# Mutations at the interface of a nanobody and a flavin reductase

The target is a flavin reductase from Micromonospora, or possibly one domain of it.

Target sequence: MSRPPRPHEPMRPLWRCRACGAQWPCQPARLSLLVQYRHDRAGLLVYLATVMSEAAAQLGQLGGPVRPAELTERFLTWARARD

Starting nanobody, numbered sequentially along the chain: EVQLVESGGGLVQPGGSLRLSCAASGRTSSIFIQAWFRQAPGQEREFVAGILVGFGILLYADSVRGRFTNSRDNSKNTLYLQMNSLRAEDTAVYYCAAIVARDAPDYRASSAVDYWGQGTLVTVSS

The predicted pose of the binder on its target:
């Protein structure tokens, strides 16, 4: 019996990938986003900033330290360095 | 409860330069994107340039990329637009805009804007 693979989407509020369990965005999710937004890098960065803000709020409510530089690296830096 | 005040508009020759300023006041910590839109006569407002506040990510319409540069002085909550190599088609009223809602995916649409400034006229004419 086979099931279709789960998409690499975030699981709120911990922001882990539904498919692989890694911190979202995982490597497959990053690649998918780069392909989806290949003609709209600014749109990708605005989207990632939006979800980073949501993630920061939710992770902070769980009591862990929320470090802006670490969140920026996780959510944004890999998308900005595409030049 | 965000107020935006533009300045720096005026008359300039083609090929010339102008610098616009937009000072934000009130609940400025709520601003997600601060941006410039413009409206030429008979046209809808169109996105020109903007910045994700706090991240320093610069956003430009294709029509102005390479000619316009925006920057923000976060200590003054002021967005600047340096406009170089101005052309007649850049003639418009330039509006400062603030987007506060962090779930508005189309920052380039005027409907995403929560607060507008009064506008400042830029005329490019010989």
């Amino acid at each position: 019996m086979s099931r279709p693979p789960r998409p690499h989407e975030p699981m709120r509020p911990l922001w882990r990938c539904r498919a692989c369990g890694a911190q979202w965005p995982c490597q497959p999710a990053r690649l998918s986003l780069l392909v989806q937004y290949r003609h709209d890098r600014a749109g990708l960065l605005v989207y990632l900033a939006t979800v980073m803000s949501e993630a920061a709020a939710q992770l902070g409510q769980l009591g862990g330290p929320v470090r802006p530089a670490e969140l920026t690296e996780r959510f944004l830096t890999w998308a900005r360095a595409r030049d | 409860e965000v107020q935006l005040v533009e300045s720096g508009g005026g008359l300039v020759q083609p090929g010339g330069s102008l610098r616009l300023s937009c000072a934000a006041s009130g609940r400025t910590s709520s601003i997600f994107i601060q941006a410039w839109f413009r409206q030429a006569p008979g046209q809808e407002r169109e996105f020109v340039a903007g910045i994700l506040v706090g991240f320093g990510i610069l956003l430009y319409a294709d029509s102005v990329r390479g000619r316009f540069t925006n920057s923000r002085d976060n200590s003054k909550n002021t967005l600047y637009l340096q406009m170089n190599s101005l052309r007649a088609e850049d003639t418009a009223v330039y509006y400062c805009a603030a987007i506060v809602a962090r779930d508005a995916p189309d920052y380039r649409a005027s409907s995403a804007v929560d607060y507008w400034g009064q506008g400042t006229l830029v005329t490019v004419s010989s």

All structures here are computed, and the effect of each mutation is inferred from how a model rates the predicted interface, with nothing measured.

## Positions 55, 57 and 108

The first mutant, I57W in CDR2 of the nanobody, is predicted to bind far worse than the starting design. The original isoleucine packs against L45 and L76 of the target, whereas with tryptophan the model cannot settle on a binding pose. Both side chains are hydrophobic, so the likely difficulty is shape: a broad, rigid indole may not fit where a compact branched group meets the leucines. The starting design remains the incumbent, the best design so far and the parent of the next mutant.

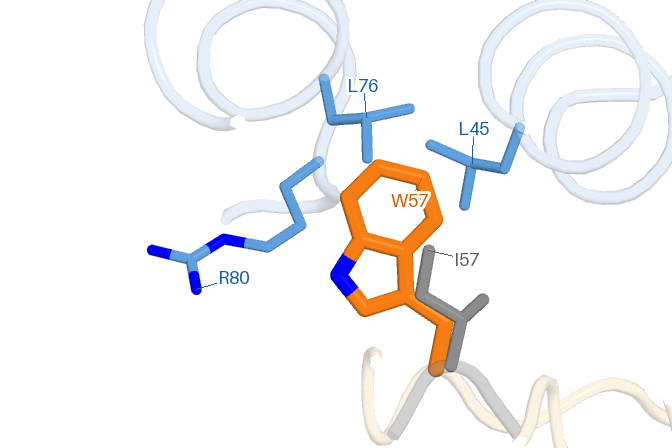
I57W beside target residues L45, L76 and R80, with the old side chain in gray, the new one in orange and the target's residues in blue. The close-ups each come from a single predicted structure, whose polar contacts are dashed; a bond that most other predictions lack is treated as absent in the text.

With F55Y+R108Y, predicted binding is again much weaker. In the incumbent, F55 of CDR2 lies against the target's A49, M52 and L76, and R108 of CDR3 forms a salt bridge with the target's D40. The mutant, which has no reliable pose, adds a hydroxyl to a ring in nonpolar surroundings and removes the charge that pairs with the aspartate. Either could be costly, and their effects cannot be separated.

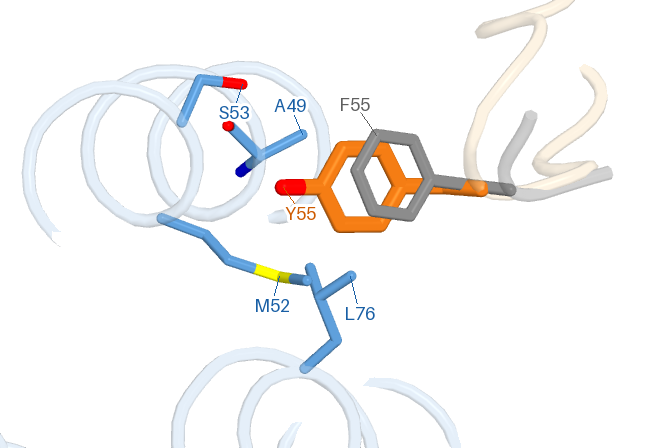
F55Y with target residues A49, M52, S53 and L76, the mutant laid onto the incumbent's pose.

## CDR3 and the neighbouring CDR2 loop

Y107F, in CDR3, leaves predicted affinity essentially unchanged. The tyrosine rests on the target's V46, and the phenylalanine keeps that contact while also reaching the target's A42. The nanobody's I33, in CDR1, comes to lie against V46 as well. The hydroxyl therefore seems dispensable as long as the ring remains. Since the extra packing brings no clear gain, the incumbent keeps its tyrosine.

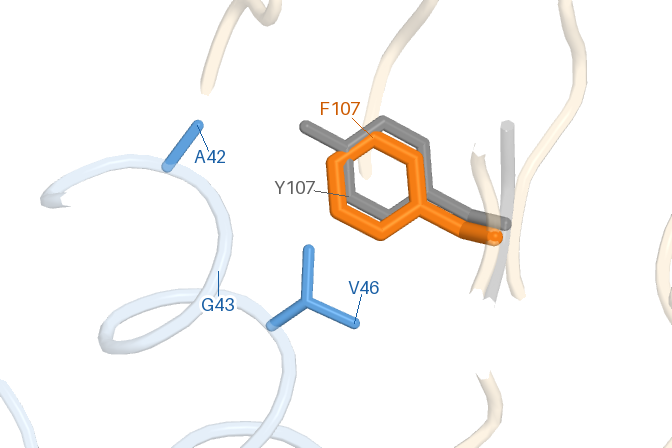
Y107F next to A42, G43 and V46 of the target.

The mutant R102I+Y107H is much less likely to bind, by the model. Isoleucine cannot make the hydrogen bond that R102 of CDR3 forms with the target's S53, and histidine offers the target's V46 a smaller, more polar ring than tyrosine does. No dependable complex emerges, and the loss cannot be assigned to one mutation.

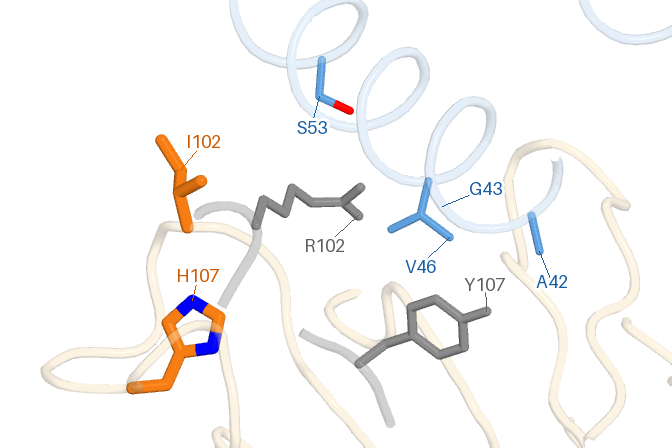
R102I+Y107H laid onto the incumbent's pose, with target residues A42, G43, V46 and S53.

Predicted affinity falls steeply with Y107I. Where the tyrosine ring lay on the target's V46, isoleucine supplies a shorter side chain that branches near the backbone, and the nanobody's placement becomes uncertain. Set beside the tolerated phenylalanine, this suggests that the position needs the reach or flat face of a ring in addition to nonpolar character.

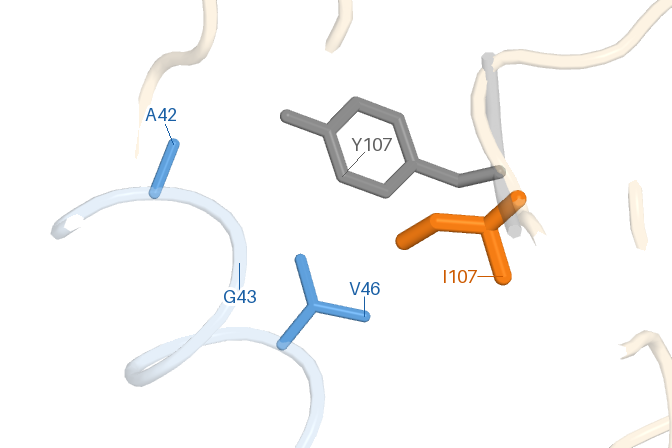
Y107I laid onto the incumbent's pose, near target residues A42, G43 and V46.

G56P, in CDR2, also makes predicted binding far weaker. The glycine has no persistent contact with the target, so lost side-chain packing does not explain why the mutant lacks a well-defined pose. Glycine permits backbone angles that proline forbids, however, and this one sits between the nanobody's F55 and I57. Proline may distort the turn that presents those side chains to the target.

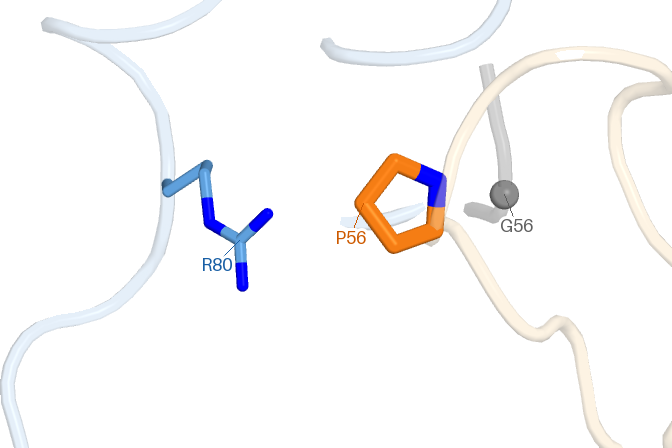
G56P with the target's R80.

The Y107L mutant is predicted to bind worse, though the drop is smaller than with isoleucine. Leucine branches farther from the backbone and may imitate a little more of the ring that covers the target's V46. Even so, the model does not place this mutant with any certainty, and tyrosine stays.

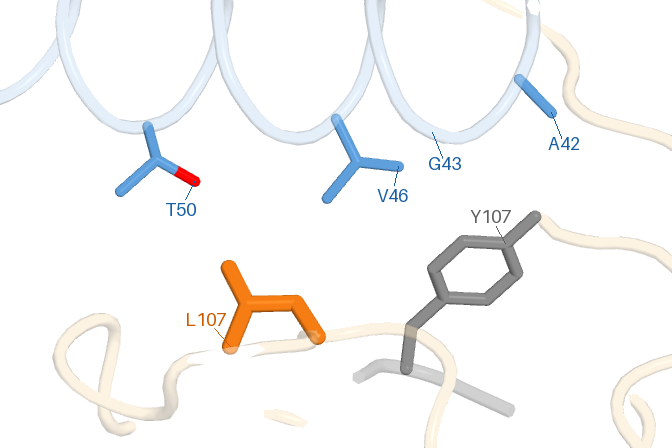
Y107L among target residues A42, G43, V46 and T50.

For I57N+R102S, predicted affinity falls a long way. Asparagine puts a polar amide where isoleucine packed against the target's L45 and L76, and serine is probably too short to reach the target's S53 as arginine did. With no trustworthy pose and both contacts disturbed at once, the share of each is unknown. The incumbent is still the starting design.

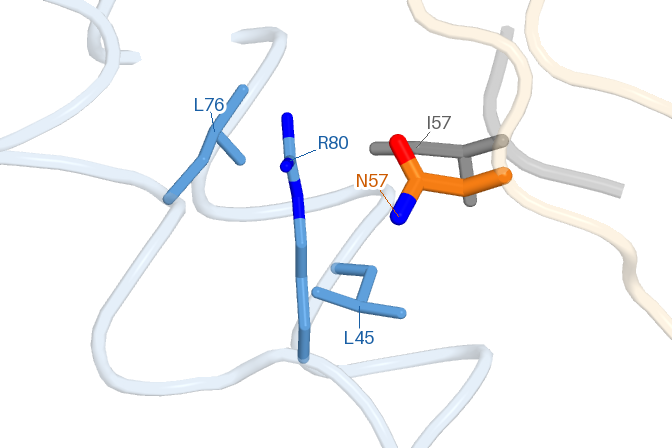
I57N beside L45, L76 and R80 of the target.

D103K, in CDR3, is predicted to bind better and becomes the incumbent. The aspartate only grazes the target's T50, and the lysine has no lasting contact with the target. Elsewhere, the nanobody's L52 loses its packing on the target's A49, and its R102 loses the hydrogen bond to the target's S53. These contacts do not account for the gain, which might come from the charge reversal acting on the loop's conformation or on longer-range electrostatics. The result does suggest that the bond to S53 is not essential.

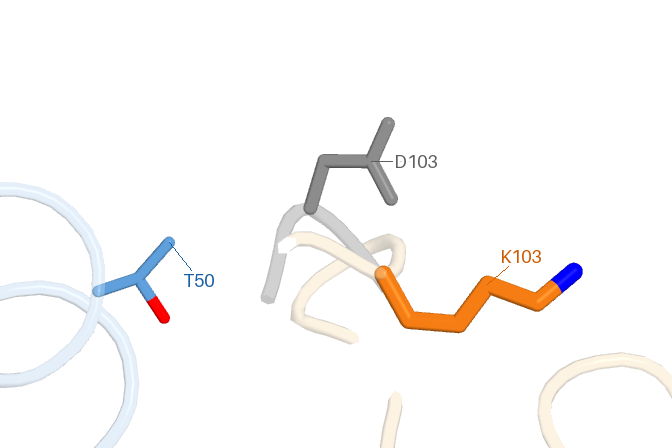
D103K near the target's T50.

## The surface around target residues V46 and A49

Made on the D103K background, F55I+I57N has weaker predicted binding. Isoleucine at position 55 still meets the target's A49 and L76 but no longer reaches M52. At position 57, the incumbent's isoleucine packs against the target's L45 and R80, which asparagine merely brushes. The nanobody's L52 picks up a contact with L45, evidently too little to compensate. Thinner nonpolar coverage is a plausible cause, although neither mutation is tested alone.

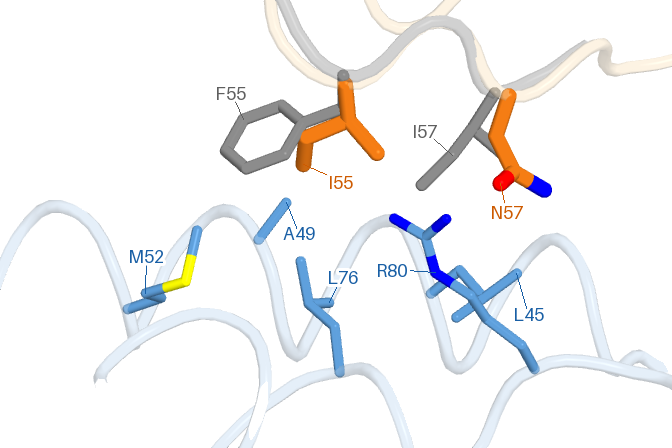
F55I+I57N with target residues L45, A49, M52, L76 and R80.

L52Y, in CDR2, lowers predicted affinity. Leucine touches the target's V46, and tyrosine extends that contact to A49, but its neighbours in the nanobody lose ground. F32 of CDR1 comes off the target's A49, F55 off L76 and I57 off R80. The larger ring appears to make room for itself at their expense, which shows why a mutation must be judged across the whole interface. Leucine is retained.

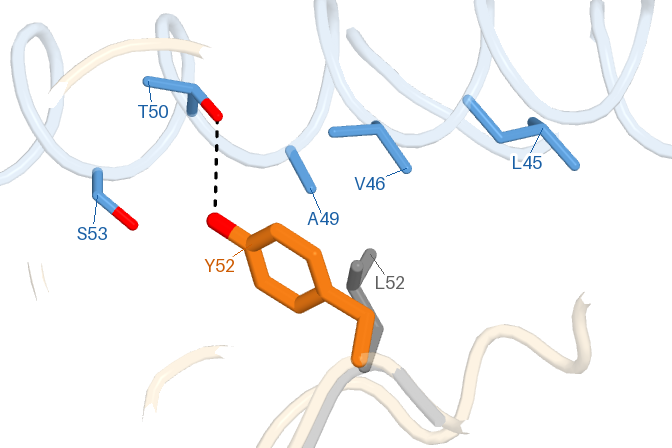
L52Y facing L45, V46, A49, T50 and S53 of the target.

The model rates Y107M as far less likely to bind than the incumbent. Methionine is long and nonpolar, but it is flexible and lacks the flat face that tyrosine lays on the target's V46, and no convincing pose results. Isoleucine, leucine and methionine have now each failed to substitute where phenylalanine could, which points to a preference for a six-membered aromatic ring.

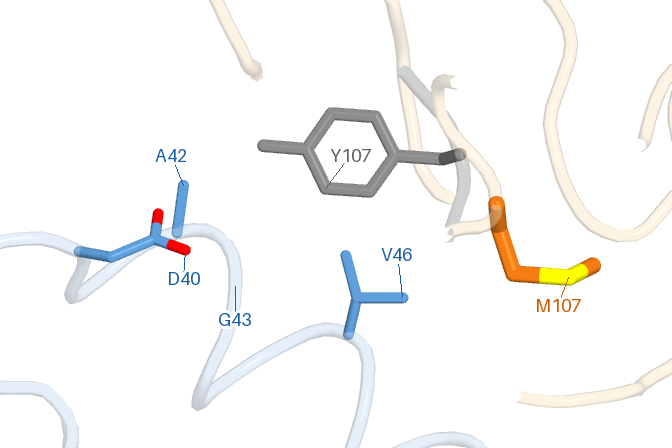
Y107M laid onto the incumbent's pose, with target residues D40, A42, G43 and V46.

Predicted binding is stronger with A101I+P105L, both in CDR3, and this mutant takes over as the incumbent. The alanine has no consistent contact with the target, while isoleucine reaches T50, whose methyl group offers a small nonpolar surface. The proline lightly touches the target's V46 and T50, and the leucine makes only a glancing contact with V46. The new packing at position 101 is the visible gain, but replacing a proline also frees the backbone, so the credit belongs to the pair.

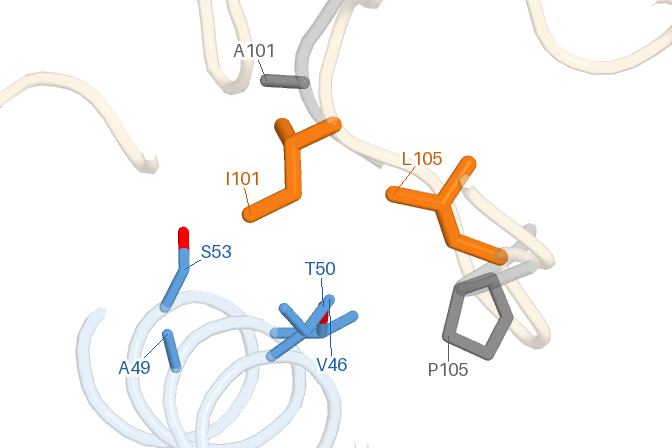
A101I+P105L with target residues V46, A49, T50 and S53.

Introducing L59W into CDR2 of this incumbent weakens predicted binding sharply. The leucine fits against A42 and V46 of the target, and with tryptophan the model finds no stable arrangement. Those target side chains are small and lie one helical turn apart, so the nanobody probably approaches closely here and leaves little room for an indole.

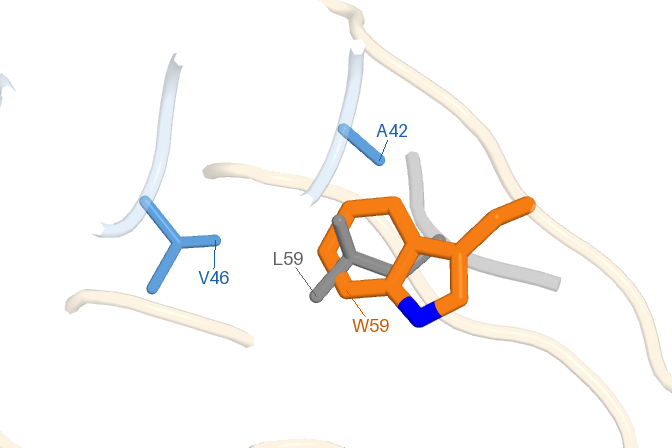
L59W next to the target's A42 and V46.

F32L, in CDR1, is predicted to bind much worse. The phenylalanine covers the target's A49, and the leucine mutant has no secure pose. An alanine projects only a methyl group from its helix, so a broad ring may be needed to close the gap. The ring could also help to brace the nanobody's own loops. Phenylalanine stays in the incumbent.

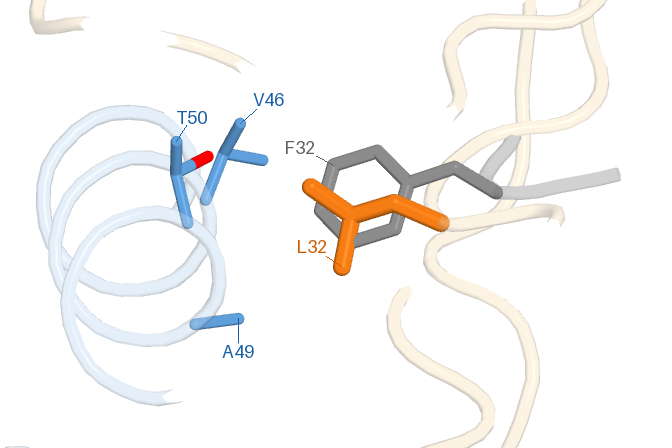
F32L near V46, A49 and T50 of the target.

## Residues in and around the loop contacts

With A109S, in CDR3, predicted affinity rises, and the mutation is carried forward. Neither alanine nor serine makes a sustained contact with the target. In the mutant, however, the nanobody's L105 settles against the target's V46 and Y47, while its I33 loses the packing on V46 that it had in the previous incumbent. The effect is presumably indirect, with serine perhaps favoring a CDR3 conformation that seats the leucine more fully.

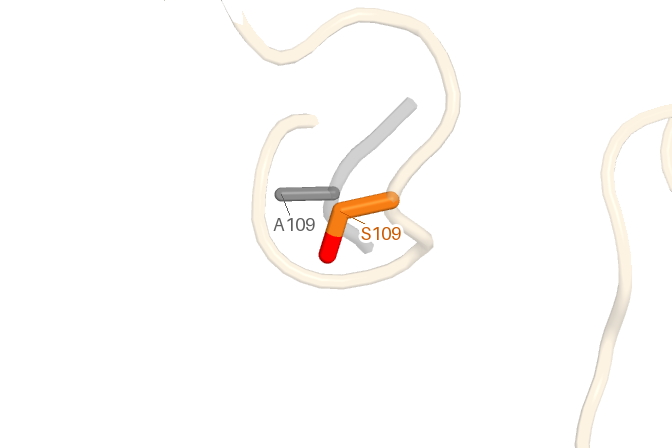
A109S, with no target residue close enough to be drawn.

Predicted binding for I33Y+F55W is far weaker than for the incumbent. I33 of CDR1 now has only marginal contact with the target's V46, whereas F55 remains packed against the target's A49, M52 and L76. Both replacements add bulk, and the model cannot position the mutant reliably. Crowding is a reasonable explanation, but it could arise at either site.

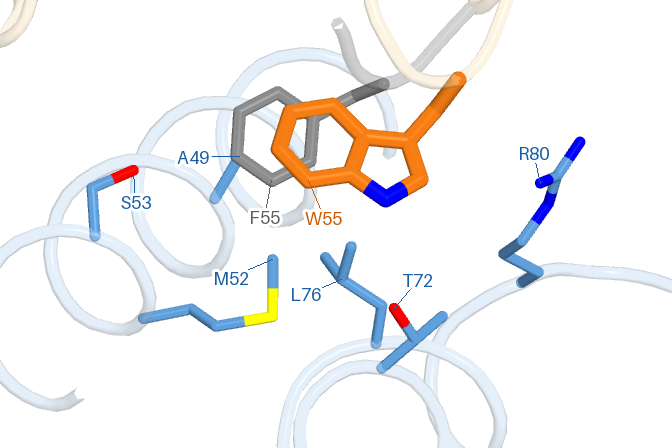
F55W with target residues A49, M52, S53, T72, L76 and R80.

G54D+S110A, in CDR2 and CDR3 respectively, is about as likely to bind as the incumbent, by the model. Neither position engages the target steadily before or after mutation, although the nanobody's L52 regains its contact with the target's A49. Both sites seem tolerant of these changes, unless opposing effects cancel. The pair is not adopted.

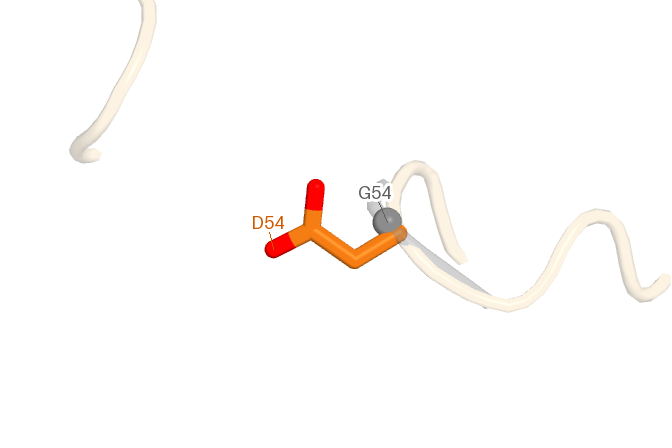
G54D, with no target residue near enough to be shown.

## What the target asks of a binder

The best design overall carries A101I+D103K+P105L+A109S, all in CDR3. It is predicted to bind far better than the starting nanobody, and the model is confident of its interface.

Final sequence: EVQLVESGGGLVQPGGSLRLSCAASGRTSSIFIQAWFRQAPGQEREFVAGILVGFGILLYADSVRGRFTNSRDNSKNTLYLQMNSLRAEDTAVYYCAAIVIRKALDYRSSSAVDYWGQGTLVTVSS

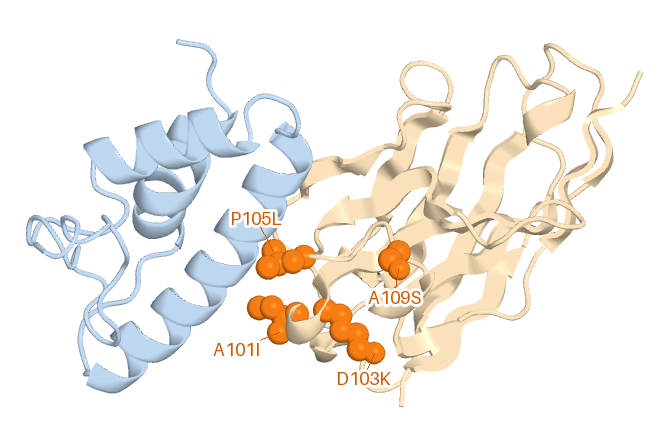
The final complex, with the target in pale blue, the nanobody in pale orange and the side chains that differ from the start as orange spheres.

The predictions favor close nonpolar packing over the target's helical surface, centred on V46 and A49. Around V46 they favor leucines at nanobody positions 52, 59 and 105, the last also meeting the target's Y47, together with tyrosine or phenylalanine at 107. The nanobody's F32 covers the target's A49 and T50, and I101, introduced together with L105, adds packing on T50. Toward the target's L76, the preferred arrangement has F55 spanning A49, M52 and L76, with I57 against L45 and L76, although position 55 is only ever varied alongside another mutation.

Polar contacts appear to play a smaller part. The nanobody's R108 keeps its salt bridge to D40 in a target loop and is prudent to retain, though its contribution is never isolated. The hydrogen bond to the target's S53 seems expendable. Away from direct contact, the model prefers lysine at nanobody position 103 and serine at 109, probably for indirect reasons.

The predictions weigh against large aromatic side chains at nanobody positions 52, 57 and 59, against the aliphatic replacements tried for the rings at 32 and 107, and against proline in place of G56. Asparagine at 57 is also doubtful, on the evidence of double mutants alone. Overall, the model favors keeping the size and shape of the side chains that already fit, and adding contact through CDR3 positions that start with little or none.